The target is an S1 motif domain-containing protein from Endopterygota.

Target sequence: MENSNVAVLAGDIISEPMEMMKASKKVILGPGLRIEKDTVRASKCGLLKMKPPNTFWIDAYQKRYVPNRGELVIGVVMAKMGDIFRLDIGGSEPASLSYMAFEGATKKNRPDVNVGDIVYARLLIAHPDVEPELVCVDSHGKKGKLGVLHDGFMLG

Starting minibinder: SPPNLIFQPNPDVPPEKVSDPEDERLWSEVDRLLYAADQGDLEAERRLIELMRENGYRVIVVQ

Co-folded model of the target and the binder:
């Protein structure tokens, strides 16, 4: 009865593990789930899986993404590394996103991007021997629908 | 209040090296340690942290 196999979308807030955290239980978040402070979100579309005692993950509809230039992806911020954010986009390796790759960004006006954020981005560079690179602007330098997604945002 | 430990895939580890919870053969020991640690067994907790790191996970303390 505990395994519901509930379908989830990228960006959805996942309540079950957060309830366990409130109960001071140790929680294992497997692939497809990310934590931002006290909030757990799906980083992929798929089925929410759980097993006793406190392990949760996403059985993703797409298991492994092969980056291709120009494709739109959803990534999860894994790390802030000075001028670059490192994102999990579902591929073999993380992708890089510069703070300068946001509309209006300057050294003095940096985008508010934090570990655990869900980001809608476009692949600028995708080659087998090069770490993928992302941008959050279109060819005209405009944000459009790109950028950090909040509060269970759904993509059409 | 008691500290909360969350385990998640380590962003510095390639995704293919992060153990899949669906692999019951690999995770039976993880599940046993998780249960014991939740009941206050500190040795089990230390071993769980070590084992999770070996499986491509990192530990986060959450308030």
């Amino acid at each position: 009865m505990e395994n519901s196999n509930v379908a989830v979308l990228a960006g959805d807030i996942i309540s079950e593990p957060m309830e366990m955290m409130k109960a001071s239980k140790k929680v294992i978040l497997g692939p497809g789930l990310r934590i931002e402070k006290d909030t757990v979100r799906a980083s992929k579309c798929g089925l929410l899986k759980m097993k006793p005692p406190n392990t949760f993950w996403i059985d993703a509809y797409q298991k492994r993404y092969v980056p291709n230039r120009g494709e739109l992806v959803i990534g999860v911020v894994m790390a802030k590394m000075g001028d670059i954010f490192r994102l999990d986009i579902g591929g073999s390796e993380p992708a890089s996103l510069s703070y300068m790759a946001f509309e209006g960004a300057t050294k003095k006006n940096r985008p508010d991007v934090n570990v655990g954020d869900i980001v809608y981005a476009r692949l600028l560079i995708a080659h087998p021997d090069v770490e993928p690179e992302l941008v959050c602007v279109d060819s005209h330098g405009k944000k459009g629908k790109l950028g950090v997604l909040h509060d269970g945002f759904m993509l059409g | 209040s008691p500290p909360n430990l969350i385990f998640q895939p380590n962003p510095d580890v390639p995704p293919e090296k992060v153990s899949d919870p669906e692999d019951e053969r690999l995770w039976s020991e993880v599940d046993r340690l998780l249960y014991a640690a939740d009941q206050g067994d500190l040795e089990a907790e230390r071993r769980l942290i070590e084992l999770m790191r070996e499986n491509g996970y990192r530990v986060i303390v959450v308030q």

Every structure and binding outcome here comes from computation, not from experiment.

Does N4→T make this binder stickier to the target?

Result: No, it is predicted to be less sticky, so the starting design remains the reference. In the binder's first strand, N4 hydrogen-bonds to the backbone of target M21 and rests on S24. Threonine is shorter and may miss that bond, but the variant has no reliable pose to confirm this.

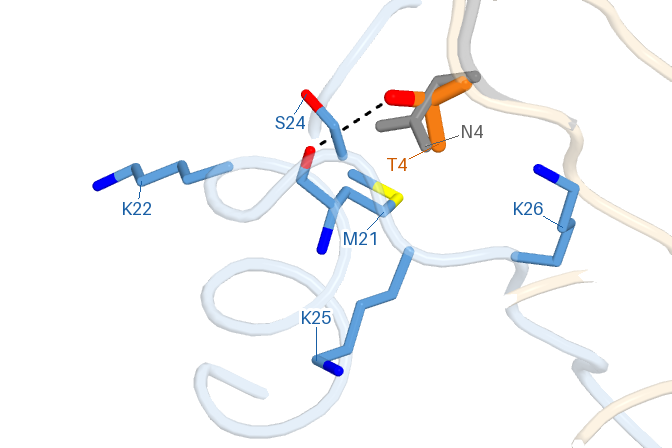
N4→T near target M21, S24 and K26, with the old side chain gray, the new one orange and target residues blue. Each close-up shows one of several predicted models, with close polar atoms joined by dashes; some don't hold up in repeat predictions, and the text doesn't count them.

Is the variant with E22→L and D38→F worse at binding than the reference?

Result: Yes, it is predicted to be far worse, and its placement is uncertain. Binder loop residue E22 packs against and hydrogen-bonds to target W57. D38, in the binder's first helix, hydrogen-bonds to target N54 and the K26 backbone. Neither hydrophobic replacement can make those bonds, which may outweigh removing the repulsion between E22 and target D59. Either swap could be responsible.

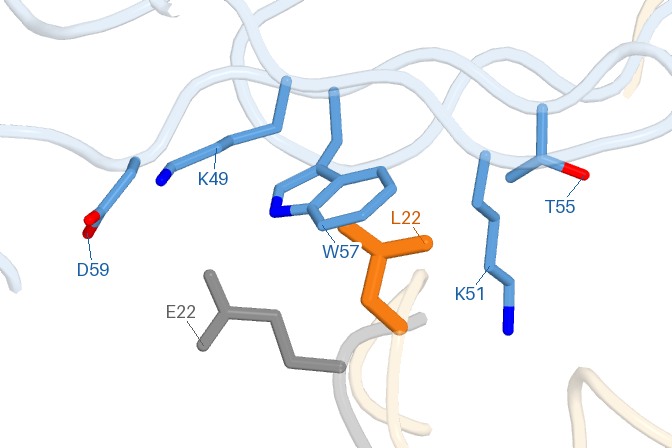
E22→L, overlaid on the reference pose, near target W57 and D59.

Does a variant with F7→H and E45→D bind better or worse than the reference?

Result: Far worse, by prediction, with no dependable pose. Binder F7 pairs its backbone with target V27 and L29 and packs on I28, while E45, in the second helix, forms a salt bridge with target K26. Histidine is more polar and aspartate reaches less far, so either contact could suffer.

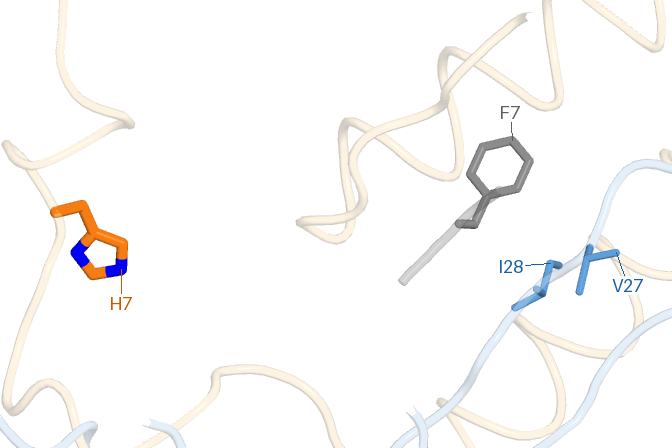
F7→H, overlaid on the reference pose, beside target V27 and I28.

Does L34→I make the binder bind better?

Result: No, predicted binding falls steeply. From the binder's first helix, L34 nestles among target K26, I28, P53 and N54. Isoleucine is equally hydrophobic but branches nearer the backbone, so shape probably matters here, although the variant cannot be placed with confidence.

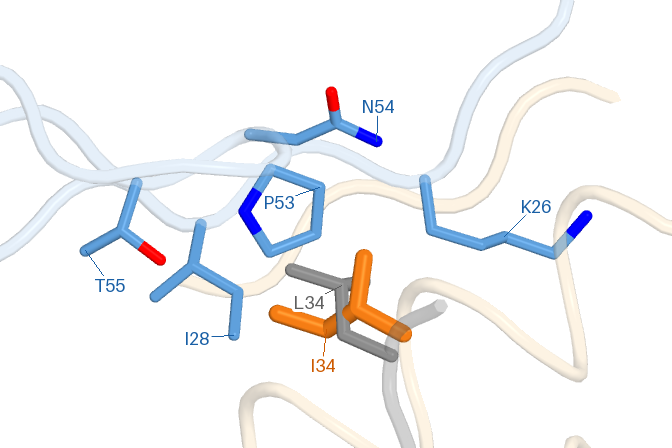
L34→I among target K26, I28, P53 and N54.

What is the binding outcome of A37→V?

Result: Severely impaired binding is predicted, and no clear pose emerges. A37, in the binder's first helix, lies against target K26 and hydrogen-bonds to it through its own backbone. Valine's extra bulk may crowd that close approach.

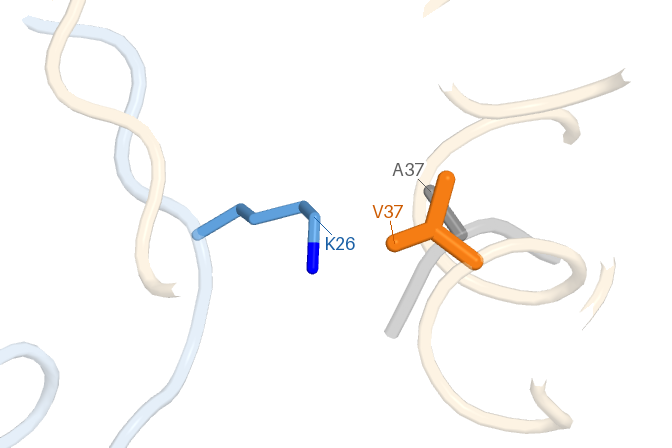
A37→V, overlaid on the reference pose, beside target K26.

Do N4→T and V30→I together make the binder stickier?

Result: Yes, it is predicted to be stickier, and both swaps enter the reference. Binder T4 packs on target M21 and S24 and hydrogen-bonds to the backbone of K25, where N4 bonded to M21. Binder position 30, in the first helix, only grazes target I28 with either side chain. N4→T alone fared worse and V30→I is untested alone, so the gain belongs to the pair; the contacts do not explain why.

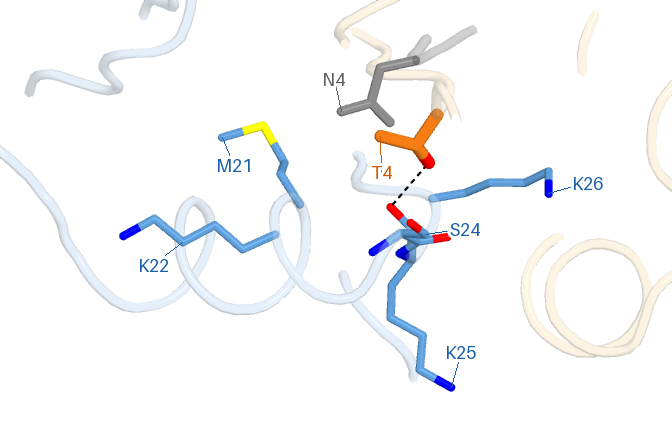
N4→T near target M21, S24 and K25.

Is the I60→Y variant worse at binding than the reference?

Result: Yes, it is predicted to be worse. In the binder's second strand, I60 just brushes target I35, whereas tyrosine packs on I35 and K37 and hydrogen-bonds to the K37 backbone. Binder V62 also gains contact with target M21, but binder D38 loses its packing on target K25. The added contacts may come at the expense of fit elsewhere.

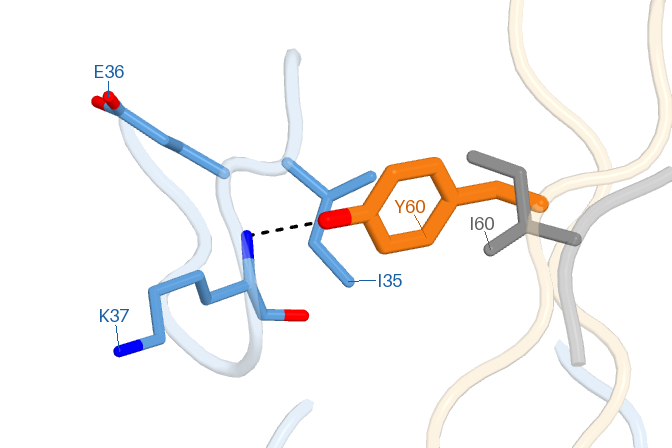
I60→Y beside target I35 and K37.

Does the I6→V variant bind better or worse than the reference?

Result: Far better, by prediction, and it becomes the reference. In the binder's first strand, I6 packs on target M21, V27, L29 and I35; valine keeps all but V27. Binder S1 gains a hydrogen bond to the backbone of target K22, and binder T4 now packs on K25. The smaller side chain may let the strand settle more snugly on this hydrophobic patch.

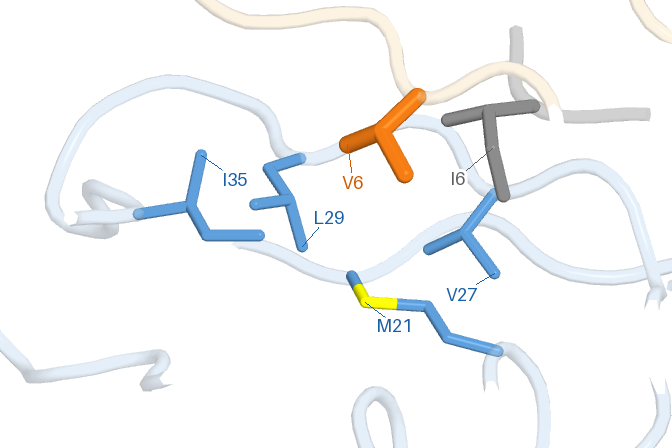
I6→V among target M21, V27, L29 and I35.

Does P21→R make the binder bind better?

Result: No, predicted binding drops sharply, leaving no trustworthy pose. Binder loop residue P21 sits against target P31, T55 and W57, and its backbone hydrogen-bonds to K51. Arginine probably sacrifices that compact fit and brings positive charge near the lysine.

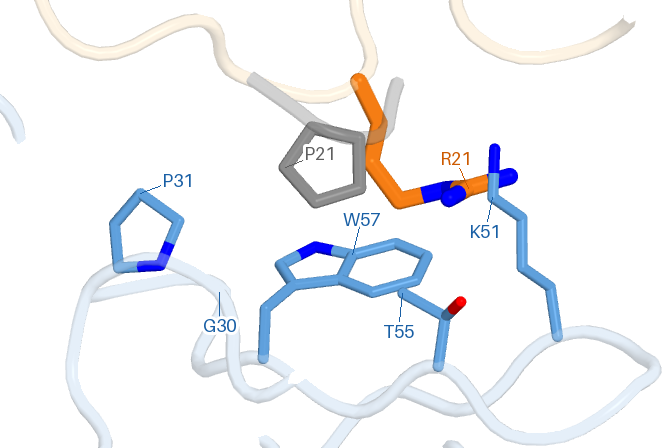
P21→R, overlaid on the reference pose, near target P31, K51, T55 and W57.

What is the binding outcome of P15→V?

Result: Predicted binding is essentially unchanged, so the reference keeps proline. This binder loop position trades packing on target Y65 for packing on E71. Proline's ring appears dispensable when another small nonpolar residue replaces it.

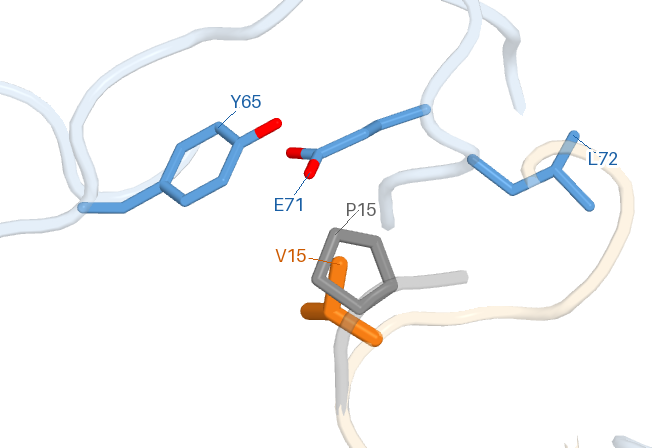
P15→V near target Y65 and E71.

Do W27→R and D38→E make the binder stickier?

Result: No, it is predicted to be much less sticky, with its position unresolved. Both residues lie in the binder's first helix: W27 covers target I28, and D38 touches K25 and hydrogen-bonds to N54 and the K26 backbone. Arginine may cover I28 poorly, and the longer glutamate may misalign those bonds. This trial cannot separate the two.

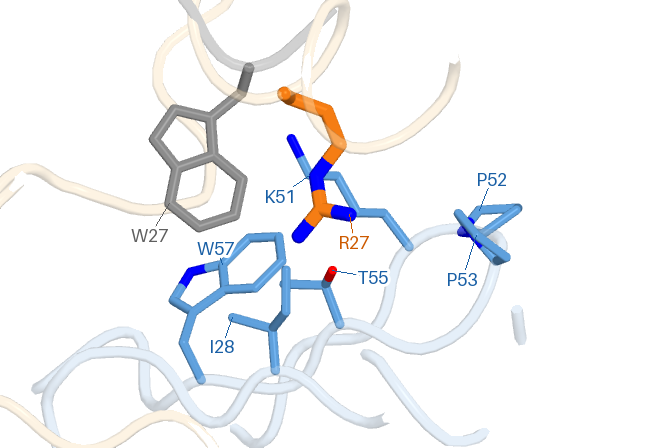
W27→R, overlaid on the reference pose, near target I28 and K51.

Is the P15→N variant worse at binding than the reference?

Result: Yes, it is predicted to be worse. The binder's loop exchanges packing on target Y65 for hydrogen bonds to D88 and the G91 backbone. Meanwhile, binder S1, P2 and T4 lose hydrogen bonds to target K22, S24 and K26, respectively. The new polar contacts may pull the binder away from a better seating.

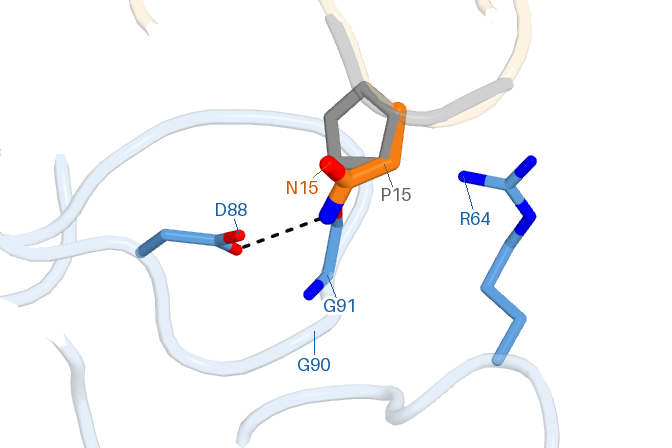
P15→N near target D88 and G91, with the old binder overlaid on the new pose.

Does a variant with D31→T and Y57→W bind better or worse than the reference?

Result: Far worse, by prediction, and it finds no convincing pose. D31, in the binder's first helix, forms a salt bridge with target K51 that neutral threonine cannot keep. Y57, in its second strand, skims target residues I28 to P31, where tryptophan might be too bulky. Either change could explain the drop.

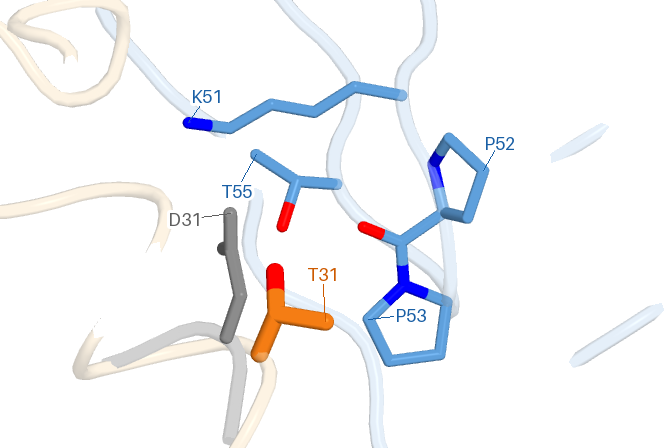
D31→T, overlaid on the reference pose, near target K51 and P53.

Does P3→E make the binder bind better?

Result: Yes, predicted binding goes up, and the reference takes the swap. In the binder's N-terminal loop, P3 has no lasting target contact, and glutamate only brushes target S24. Binder W27 gains packing on target K51, while binder S1 loses its bond to target K22. Negative charge may suit this lysine-rich region, but the contacts offer no clear explanation.

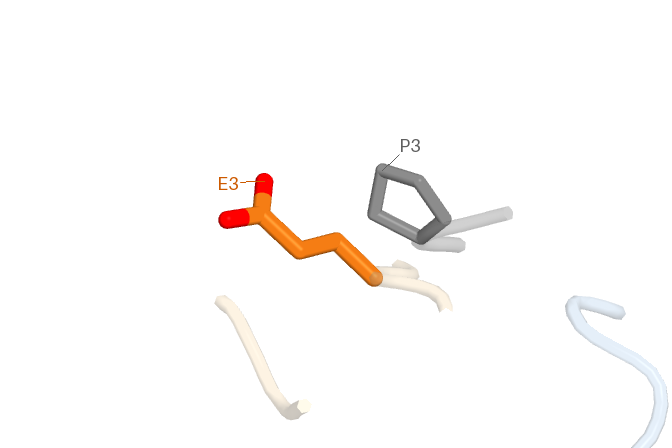
P3→E, with no target residue close enough to be drawn.

What is the binding outcome of P9→D with Q63→E?

Result: Impaired binding is predicted. In the binder's first strand, P9 rests on target G30; aspartate instead makes a backbone hydrogen bond with L29 and a salt bridge with R34. Binder Y57 gains packing on target I28, and the binder's last residue stays free of steady contact. Losing proline's rigidity may cost more than the new bonds return, but neither swap is isolated.

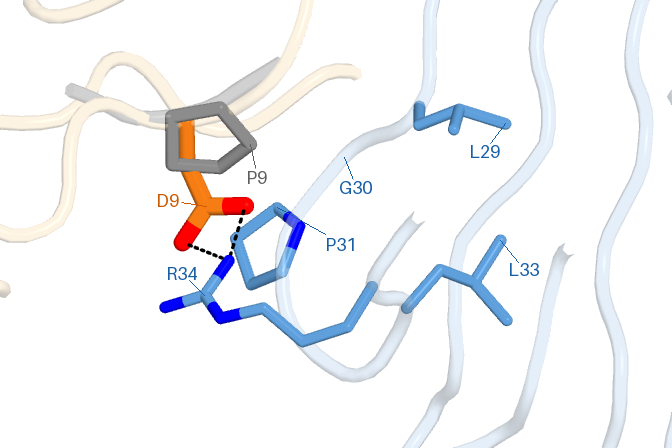
P9→D near target L29, G30 and R34.

Do F7→T and P9→L make the binder stickier?

Result: No, it is predicted to be far less sticky, without a credible pose. In the binder's first strand, threonine offers target I28 much less surface than F7, and leucine may fit against G30 less neatly than P9. Their separate effects are unknown.

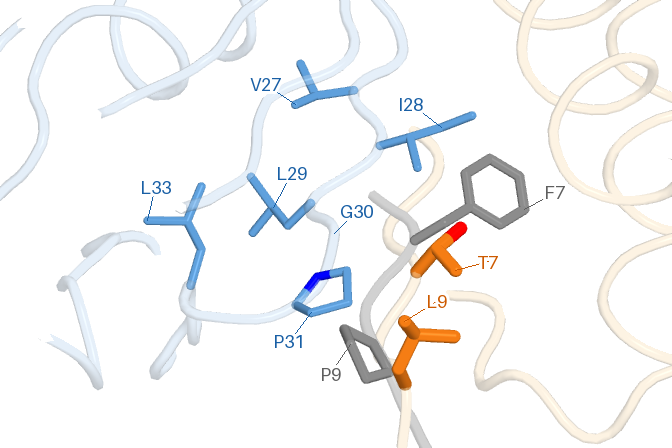
F7→T and P9→L, overlaid on the reference pose, along target V27 to P31.

The best design overall carries P3→E, N4→T, I6→V and V30→I. It has a confidently modelled interface and is predicted to bind far better than the start.

Final sequence: SPETLVFQPNPDVPPEKVSDPEDERLWSEIDRLLYAADQGDLEAERRLIELMRENGYRVIVVQ

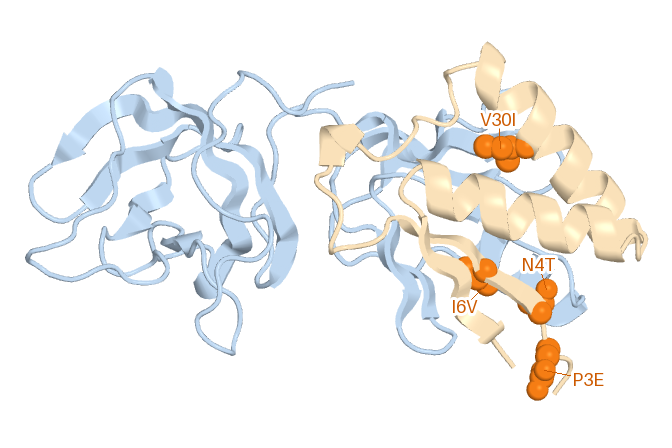
The final complex, with the target pale blue, the binder pale orange and the changed side chains as orange spheres.

The predictions favor a binder strand that pairs with target V27 and L29 through the backbones of L5 and F7. Binder position 6 suits a compact valine against target M21, L29 and I35. Glutamate is favored at binder position 3, and T4 when accompanied by I30.

Around target I28, the favored design keeps hydrophobic binder residues F7, W27, L34 and M52, with leucine preferred to isoleucine at 34. Binder A37 stays small against target K26, and binder P21 fits against target P31, T55 and W57. Acidic binder residues meet the target's lysines: D31 pairs with K51, and D38 and E45 with K26. Support for F7, W27 and these acids comes from contacts and paired swaps, and M52 is untested.

The predictions argue against added bulk at binder positions 21 and 37, and against chasing peripheral hydrogen bonds, as with Y60 or N15, while contacts along the target's K22 to K26 stretch slip away.